Client: How does a binder grip a surface where acidic side chains sit among small hydrophobic ones on exposed strands? That is the problem on nucleoid-associated protein HY844_02720 from Candidatus Berkelbacteria.

Target: MAVPNFGQMKELYALQKKAKQLQKELKDMEIEAVSTGGEVTVVVSGEMKMVSVDINPEYLNTENKTKLENAIKDAVGQAMGRAQTESATRMQPLLKDMNLPGM

Starting nanobody: EVQLVESGGGLVQPGGSLRLSCAASGFSLSSYYQSWVRQAPGKGLEWIGRILYNGYALYNPSLKSLVTISRDNSKNTLYLQMNSLRAEDTATYYCAREVPVPDRKDYYEIVADYWGQGTTVTVSS

Folding the sequences together gives this model.
């Protein structure tokens, strides 16, 4: 294993700072998705954690139970997919910067 | 008749704060989404944020630290609190009623169906 020189150590420290900043950005990011029928809006974080579930009150009754269950699944699926795409897009520049000289 | 009337605009010094109001009539704010949008002179529309049925608000990331959207359903009034105002915040501010609508790709987007006339905020010495 090669020992990094002083310049390589500064580059590794800079990468660590970028990674921490990216993690903070993903944590603070909010992705909104509306179910195909318009019944439910979901907000998730860039870390794919649920932030909010918002139900159109018109559908908040026993007659719409199955519709709401499916709408929640649909909205969550859309939001998670968008969060995954956003995470991947932001990760790409960091992965490119990990290509240090002598590696 | 659906109406949205903004108020509270005016001249404010840099660093100041301002709260805009949007009075709604002809519908209940609790039954719709609402948003704030602004247009600086000579610029396009800039989305500020949206408030959902449950009162959760989402914001334009570039403005999130400077603004707060709130709603008082008992007064049927929407608010925009703005802090640490700068010259670049000079704009006409609009409130809008929003609804989810289907788009051509079989999923919904949220769009404005009614707009207010706007209230002008000028940030200057």
């Amino acid at each position: 294993m090669a020992v990094p020189n002083f310049g390589q150590m500064k580059e590794l420290y800079a990468l660590q700072k970028k990674a921490k900043q990216l993690q903070k950005e993903l944590k603070d990011m909010e992705i909104e998705a509306v179910s195909t029928g318009g019944e439910v809006t979901v907000v998730v974080s860039g870390e794919m954690k649920m932030v909010s579930v918002d139900i159109n009150p018109e559908y908040l009754n026993t007659e719409n139970k199955t519709k709401l269950e499916n709408a929640i699944k649909d909205a969550v699926g859309q939001a998670m997919g968008r969060a995954q795409t956003e995470s991947a897009t932001r990760m790409q520049p960091l992965l490119k910067d990990m290509n240090l000289p002598g590696m | 008749e659906v109406q949205l009337v903004e108020s509270g605009g005016g001249l404010v010094q840099p660093g100041g704060s301002l709260r805009l109001s949007c009075a709604a009539s002809g519908f209940s704010l609790s039954s719709y989404y609402q948003s704030w949008v602004r247009q600086a002179p000579g610029k396009g529309l800039e989305w500020i944020g949206r408030i959902l049925y449950n009162g959760y608000a989402l914001y334009n990331p570039s403005l999130k630290s400077l603004v707060t959207i709130s709603r008082d359903n008992s007064k049927n009034t929407l608010y925009l609190q703005m802090n640490s105002l700068r010259a670049e915040d000079t704009a006409t501010y609009y409130c809008a009623r929003e609804v989810p609508v289907p788009d051509r790709k079989d999923y919904y987007e949220i769009v404005a169906d009614y707009w207010g006339q706007g209230t002008t905020v000028t940030v200057s010495s």

Consultant: Every structure and outcome here is computed, with nothing measured in a lab. Numbering is sequential along each chain, without an antibody scheme. Initially, the binder's CDR2 lies across target E30, E32, V43 and V51 through P57, CDR1 reaches target T41 and D54, and CDR3 covers target V34 and the following loop. Each trial is compared with the best design so far, the template.

Client: Is V99I an improvement over the starting template?

Consultant: No, it's predicted to be on par. Neither valine nor isoleucine at this CDR3 position makes lasting contact with the target.

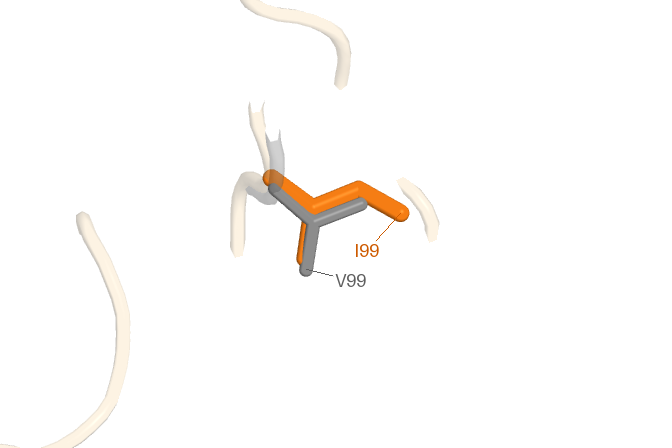
V99I, with no target residue near enough to draw; close-ups show old side chains gray, new ones orange and target residues blue. Dashes in these pictures mark polar contacts in a single prediction; the text follows the consensus of the predictions, so the two can differ.

Client: Would L52I with Y53R mature affinity?

Consultant: No, predicted affinity stays flat. In CDR2, I52 only grazes target D54, while R53 loses tyrosine's backbone hydrogen bond to that residue and its packing on target I55 and P57. A new salt bridge from R53 to target D54 may compensate.

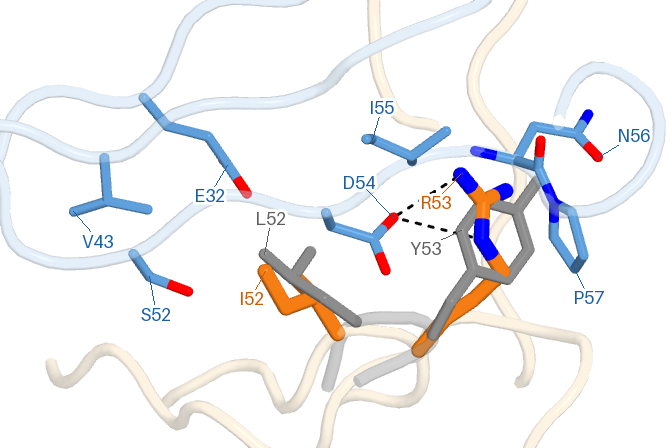
L52I and Y53R beside target D54, I55, N56 and P57.

Client: Does L52N with Y53D reduce affinity?

Consultant: Yes, predicted affinity falls sharply, and no reliable pose emerges. Both original residues rest against target D54, so aspartate may bring charge repulsion, though this trial cannot separate the two changes.

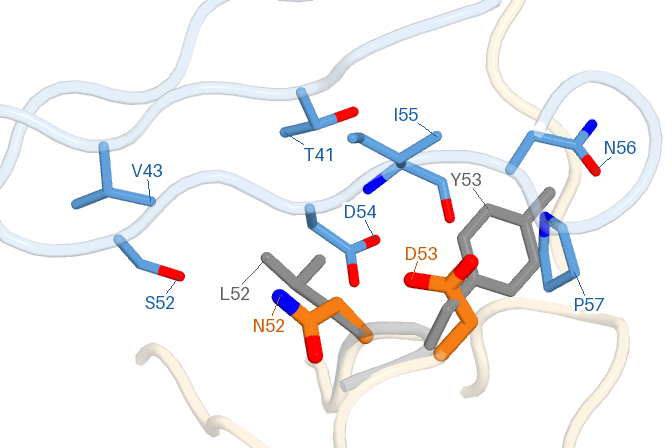
L52N and Y53D, overlaid on the earlier pose near target D54 and P57.

Client: Is P102G better, worse or the same?

Consultant: Better, in the prediction, so it enters the template. P102 has no stable contact, whereas G102 brushes target V34, S35, T36 and G38. Binder Y33 and N54 gain contacts with target D54, and binder E109 meets target V34 as binder Y108 loses most of its packing. Glycine's flexibility probably lets CDR3 resettle.

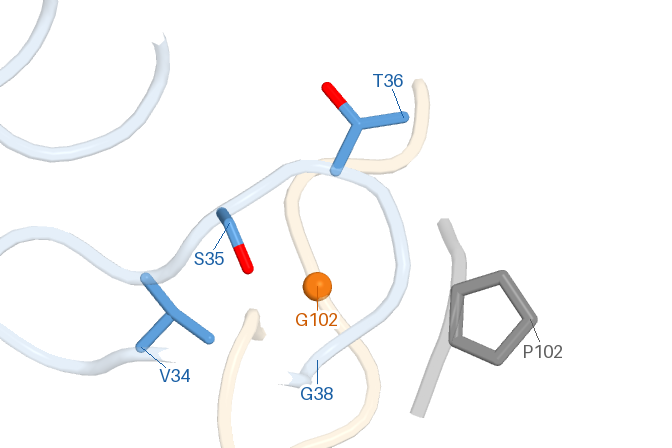
P102G near target V34, S35, T36 and G38, with the old binder overlaid on the new pose.

Client: Does D103G improve on that template?

Consultant: Yes, it's a predicted improvement, and it is kept. Aspartate only skims target T36, while glycine forms a backbone-to-backbone hydrogen bond with it. Removing the side chain may let the two loops approach.

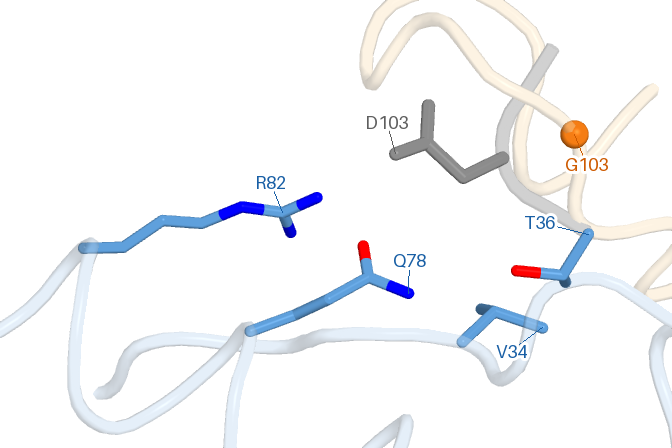
D103G with target V34, T36, Q78 and R82.

Client: Would L52I with I110M count as affinity maturation?

Consultant: No, modelled affinity erodes severely, leaving no trustworthy pose. In the template, binder L52 rests on target D54 and binder I110 on target V34. Reshaping both may spoil the fit, but neither change can be blamed alone.

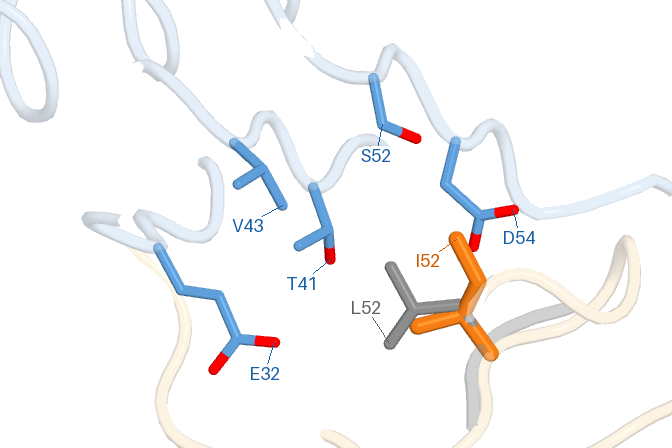
L52I, overlaid on the earlier pose near target E32 and D54.

Client: Does K105I lower affinity?

Consultant: Yes, affinity is expected to decrease. Unlike lysine, this CDR3 isoleucine makes a backbone hydrogen bond to target R82, and binder R104 gains a salt bridge to target E32. However, binder Y33 and I110 stop packing against target D54 and V34 respectively, which may outweigh the gains.

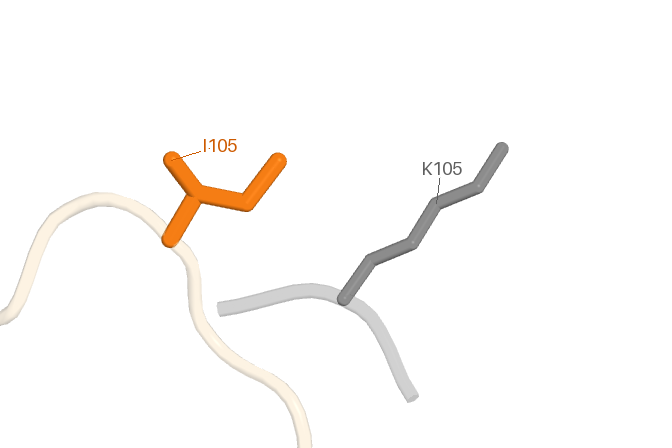
K105I, with the old binder overlaid on the new pose and no target residue near enough to draw.

Client: How does G103S compare with the template?

Consultant: Predicted binding is about the same. Serine preserves the backbone hydrogen bond with target T36, suggesting room for a small side chain. Glycine stays.

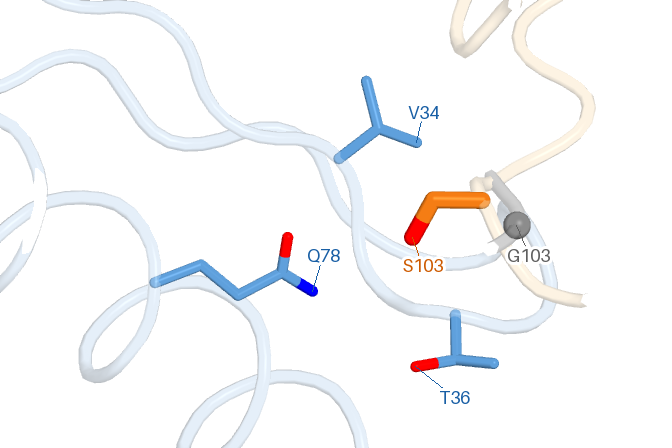
G103S with target V34, T36 and Q78.

Client: Is Y53E with E109V an improvement?

Consultant: No, it's a large predicted step backward, with no dependable pose. The changes remove the ring lying along target D54 through P57 and CDR3's salt bridge to target R82. Either loss could matter, as could placing another acid near target D54.

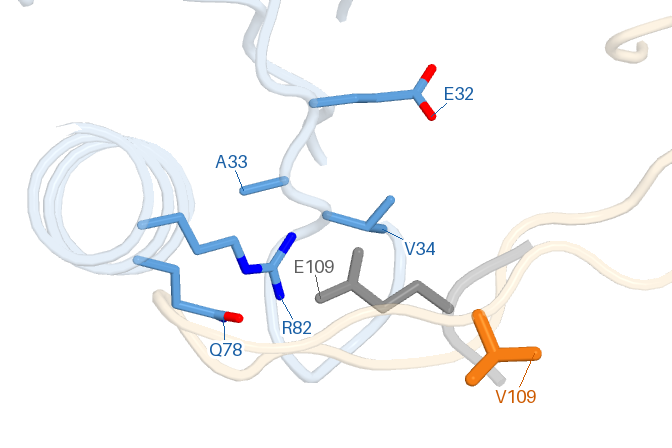
E109V, overlaid on the earlier pose near target V34 and R82.

Client: Would D106E be an affinity-maturing change?

Consultant: No, computed affinity stays level. This CDR3 aspartate hardly reaches target R82, and glutamate finds no regular partner, so little seems to be at stake.

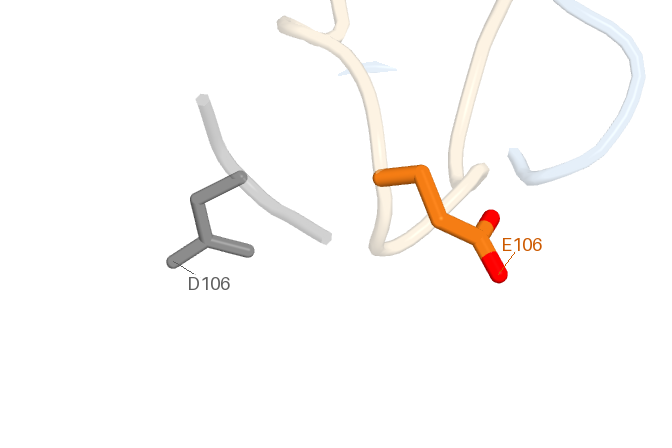
D106E, with the old binder overlaid on the new pose and no target residue near enough to draw.

Client: Does Y33F with G102Y weaken binding?

Consultant: Yes, predicted binding weakens greatly. In CDR1, F33 lies against target T41 but lacks the hydroxyl for hydrogen bonding to target T41 and D54. Y102 loses glycine's light contacts, and binder N54 loses a hydrogen bond to target D54. Either change could be responsible.

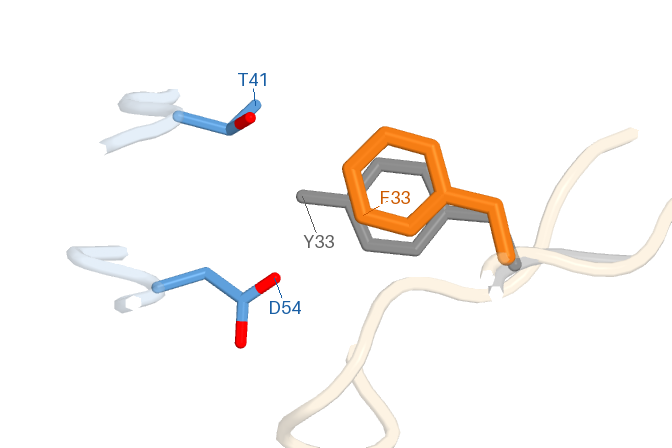
Y33F with target T41 and D54.

Client: Is G103E better, worse or the same?

Consultant: Worse, by prediction. The backbone hydrogen bond with target T36 gives way to a faint touch. Since glycine and serine outperform both acids, this position seems to prefer something small and uncharged.

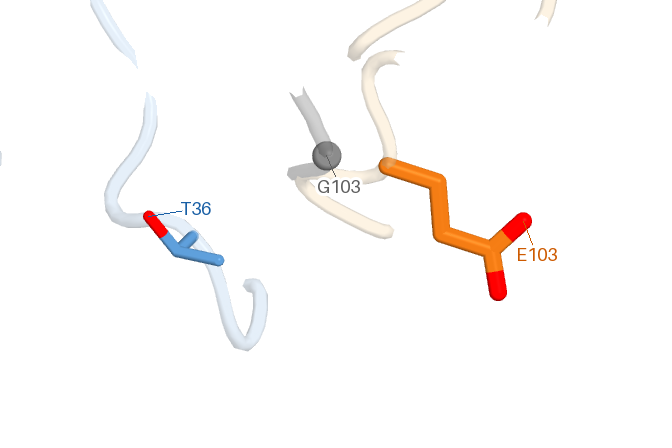
G103E beside target T36.

Client: Does Y56L improve on the template?

Consultant: No, it's a modelled step backward. This CDR2 tyrosine hydrogen-bonds to target E30 and lies against target E30, V51 and S52. Leucine packs against target V43 instead, apparently a poor trade for a broad ring with a polar tip.

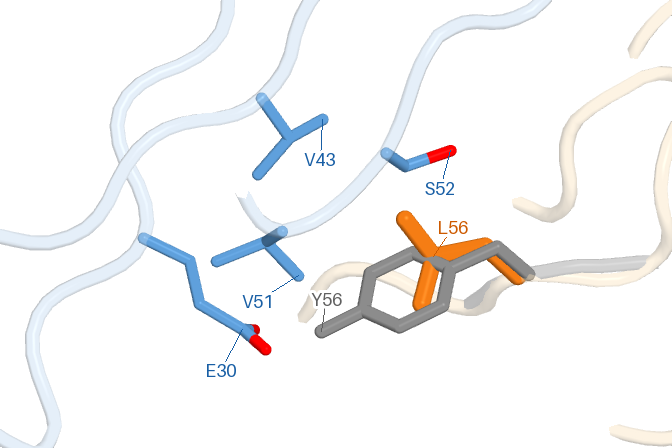
Y56L with target E30, V43, V51 and S52.

Client: Would L52N alone mature affinity?

Consultant: No, it erodes predicted affinity. Leucine's packing on target D54 becomes glancing contact with target E32, T41 and D54. Asparagine seems to add polarity without earning a hydrogen bond.

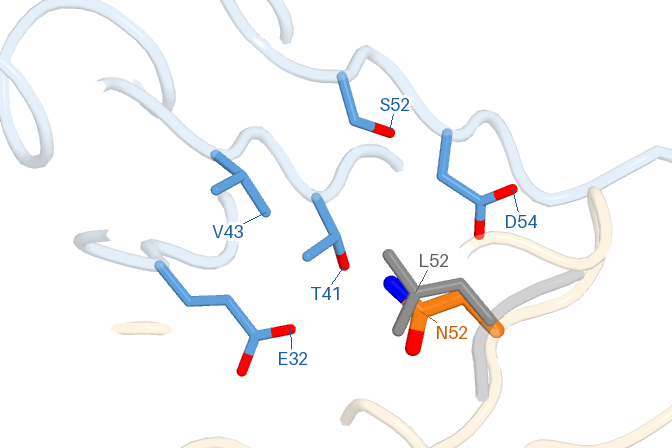
L52N with target E32, T41 and D54.

Client: Does N54Q with P100W reduce affinity?

Consultant: Yes, computed affinity drops steeply, and the pose becomes uncertain. Binder N54 hydrogen-bonds to target S52, D54 and the V53 backbone, while P100 in CDR3 skims target V34, G38 and T41. Either larger replacement might disrupt that fit.

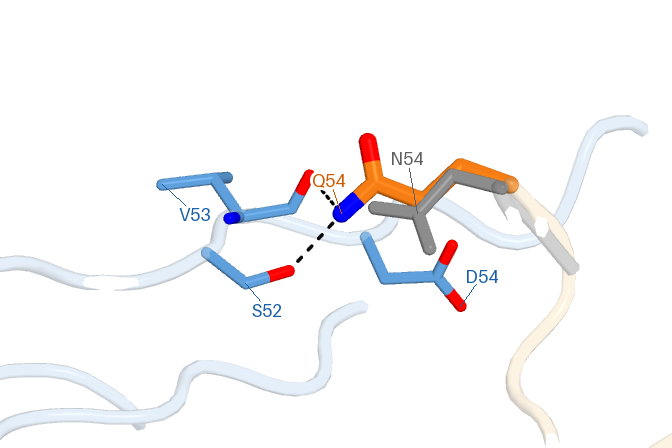
N54Q with target S52, V53 and D54.

Client: Where does R50K with P100Q stand against the template?

Consultant: It's predicted to bind far worse. K50 in CDR2 keeps the salt bridge to target E32, and Q100 still grazes target V34 and T41, though binder I110 leaves target V34. These modest shifts don't explain so large a drop.

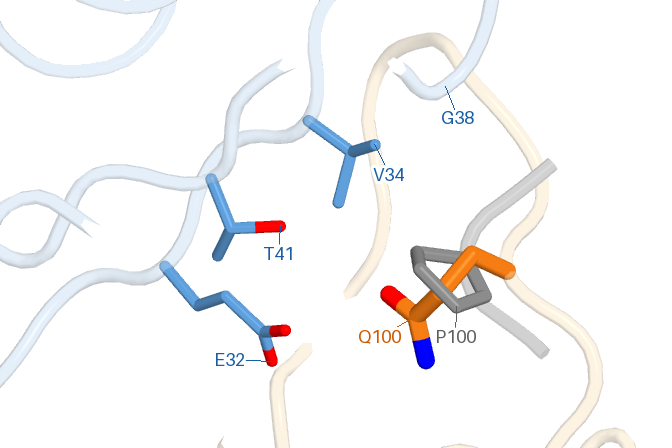
P100Q with target E32, V34, G38 and T41.

Client: Is P100R an improvement?

Consultant: No, it's a major predicted setback, without a credible pose. Proline touches the target only lightly, so its value may lie in shaping CDR3 or fitting where arginine cannot.

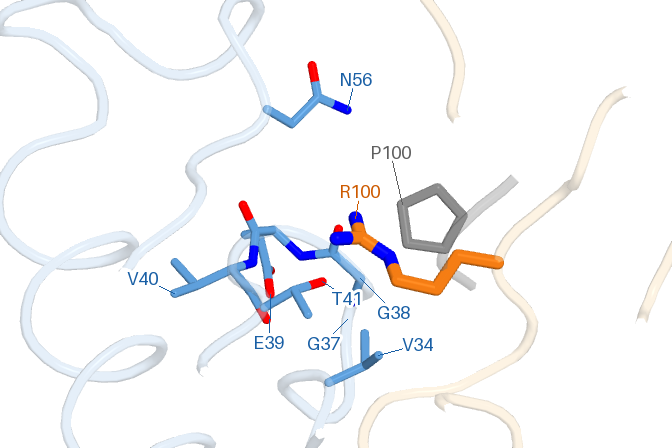
P100R, overlaid on the earlier pose near target V34, G38 and T41.

Client: Would L52H with K105I mature affinity?

Consultant: Yes, predicted affinity matures, and both changes enter the template. H52 retains leucine's packing on target D54 and adds packing and a hydrogen bond to target E32. I105, like the lysine, has no persistent contact. Because K105I alone does worse on the same template, histidine probably supplies the gain, its polar ring suiting the space between two acids.

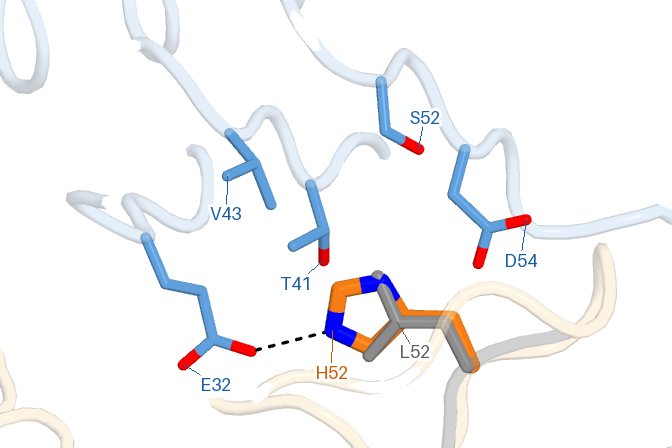
L52H with target E32, T41, V43 and D54.

Client: Does N54Q alone reduce affinity?

Consultant: Yes, expected affinity decreases greatly, with no convincing pose. Glutamine carries the same amide one carbon farther out, which probably misaligns the hydrogen bonds to target S52, V53 and D54.

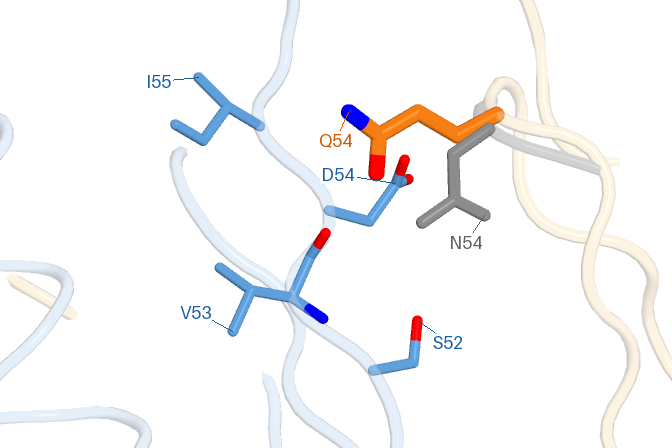
N54Q, overlaid on the earlier pose near target S52, V53 and D54.

Client: Which design comes out best overall?

Consultant: The one carrying L52H, P102G, D103G and K105I. It is predicted to bind far better than the start, with moderate confidence in its interface.

Final nanobody: EVQLVESGGGLVQPGGSLRLSCAASGFSLSSYYQSWVRQAPGKGLEWIGRIHYNGYALYNPSLKSLVTISRDNSKNTLYLQMNSLRAEDTATYYCAREVPVGGRIDYYEIVADYWGQGTTVTVSS

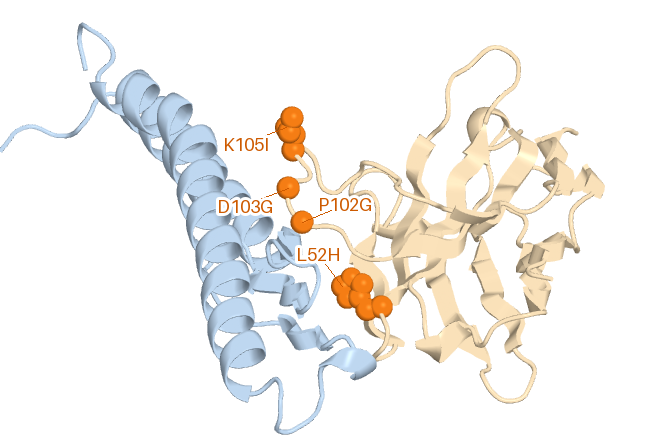
The final complex, with the target pale blue, the binder pale orange and side chains that differ from the start as orange spheres.

Client: What does this target want from a binder?

Consultant: The predictions favor well-placed partners for its acidic strands. Target D54 takes hydrogen bonds from binder Y33, N54 and the Y53 backbone. Target E32 pairs with binder R50, H52 and R104, and target E30 with binder Y56 and framework K64.

On the binder, that suggests keeping tyrosine at 33 and 56, histidine at 52 and asparagine at 54. Tyrosine suits 53, though arginine is tolerated alongside L52I. In CDR3, the predictions favor proline at 100 against target V34, glycine at 102, and glycine or serine at 103 for backbone pairing with target T36.

They disfavor lengthening binder N54, asparagine at 52, leucine at 56, and acids at 103 and possibly 53. Even on this acidic surface, positive charge needs a suitable position, and arginine at 100 is one to avoid.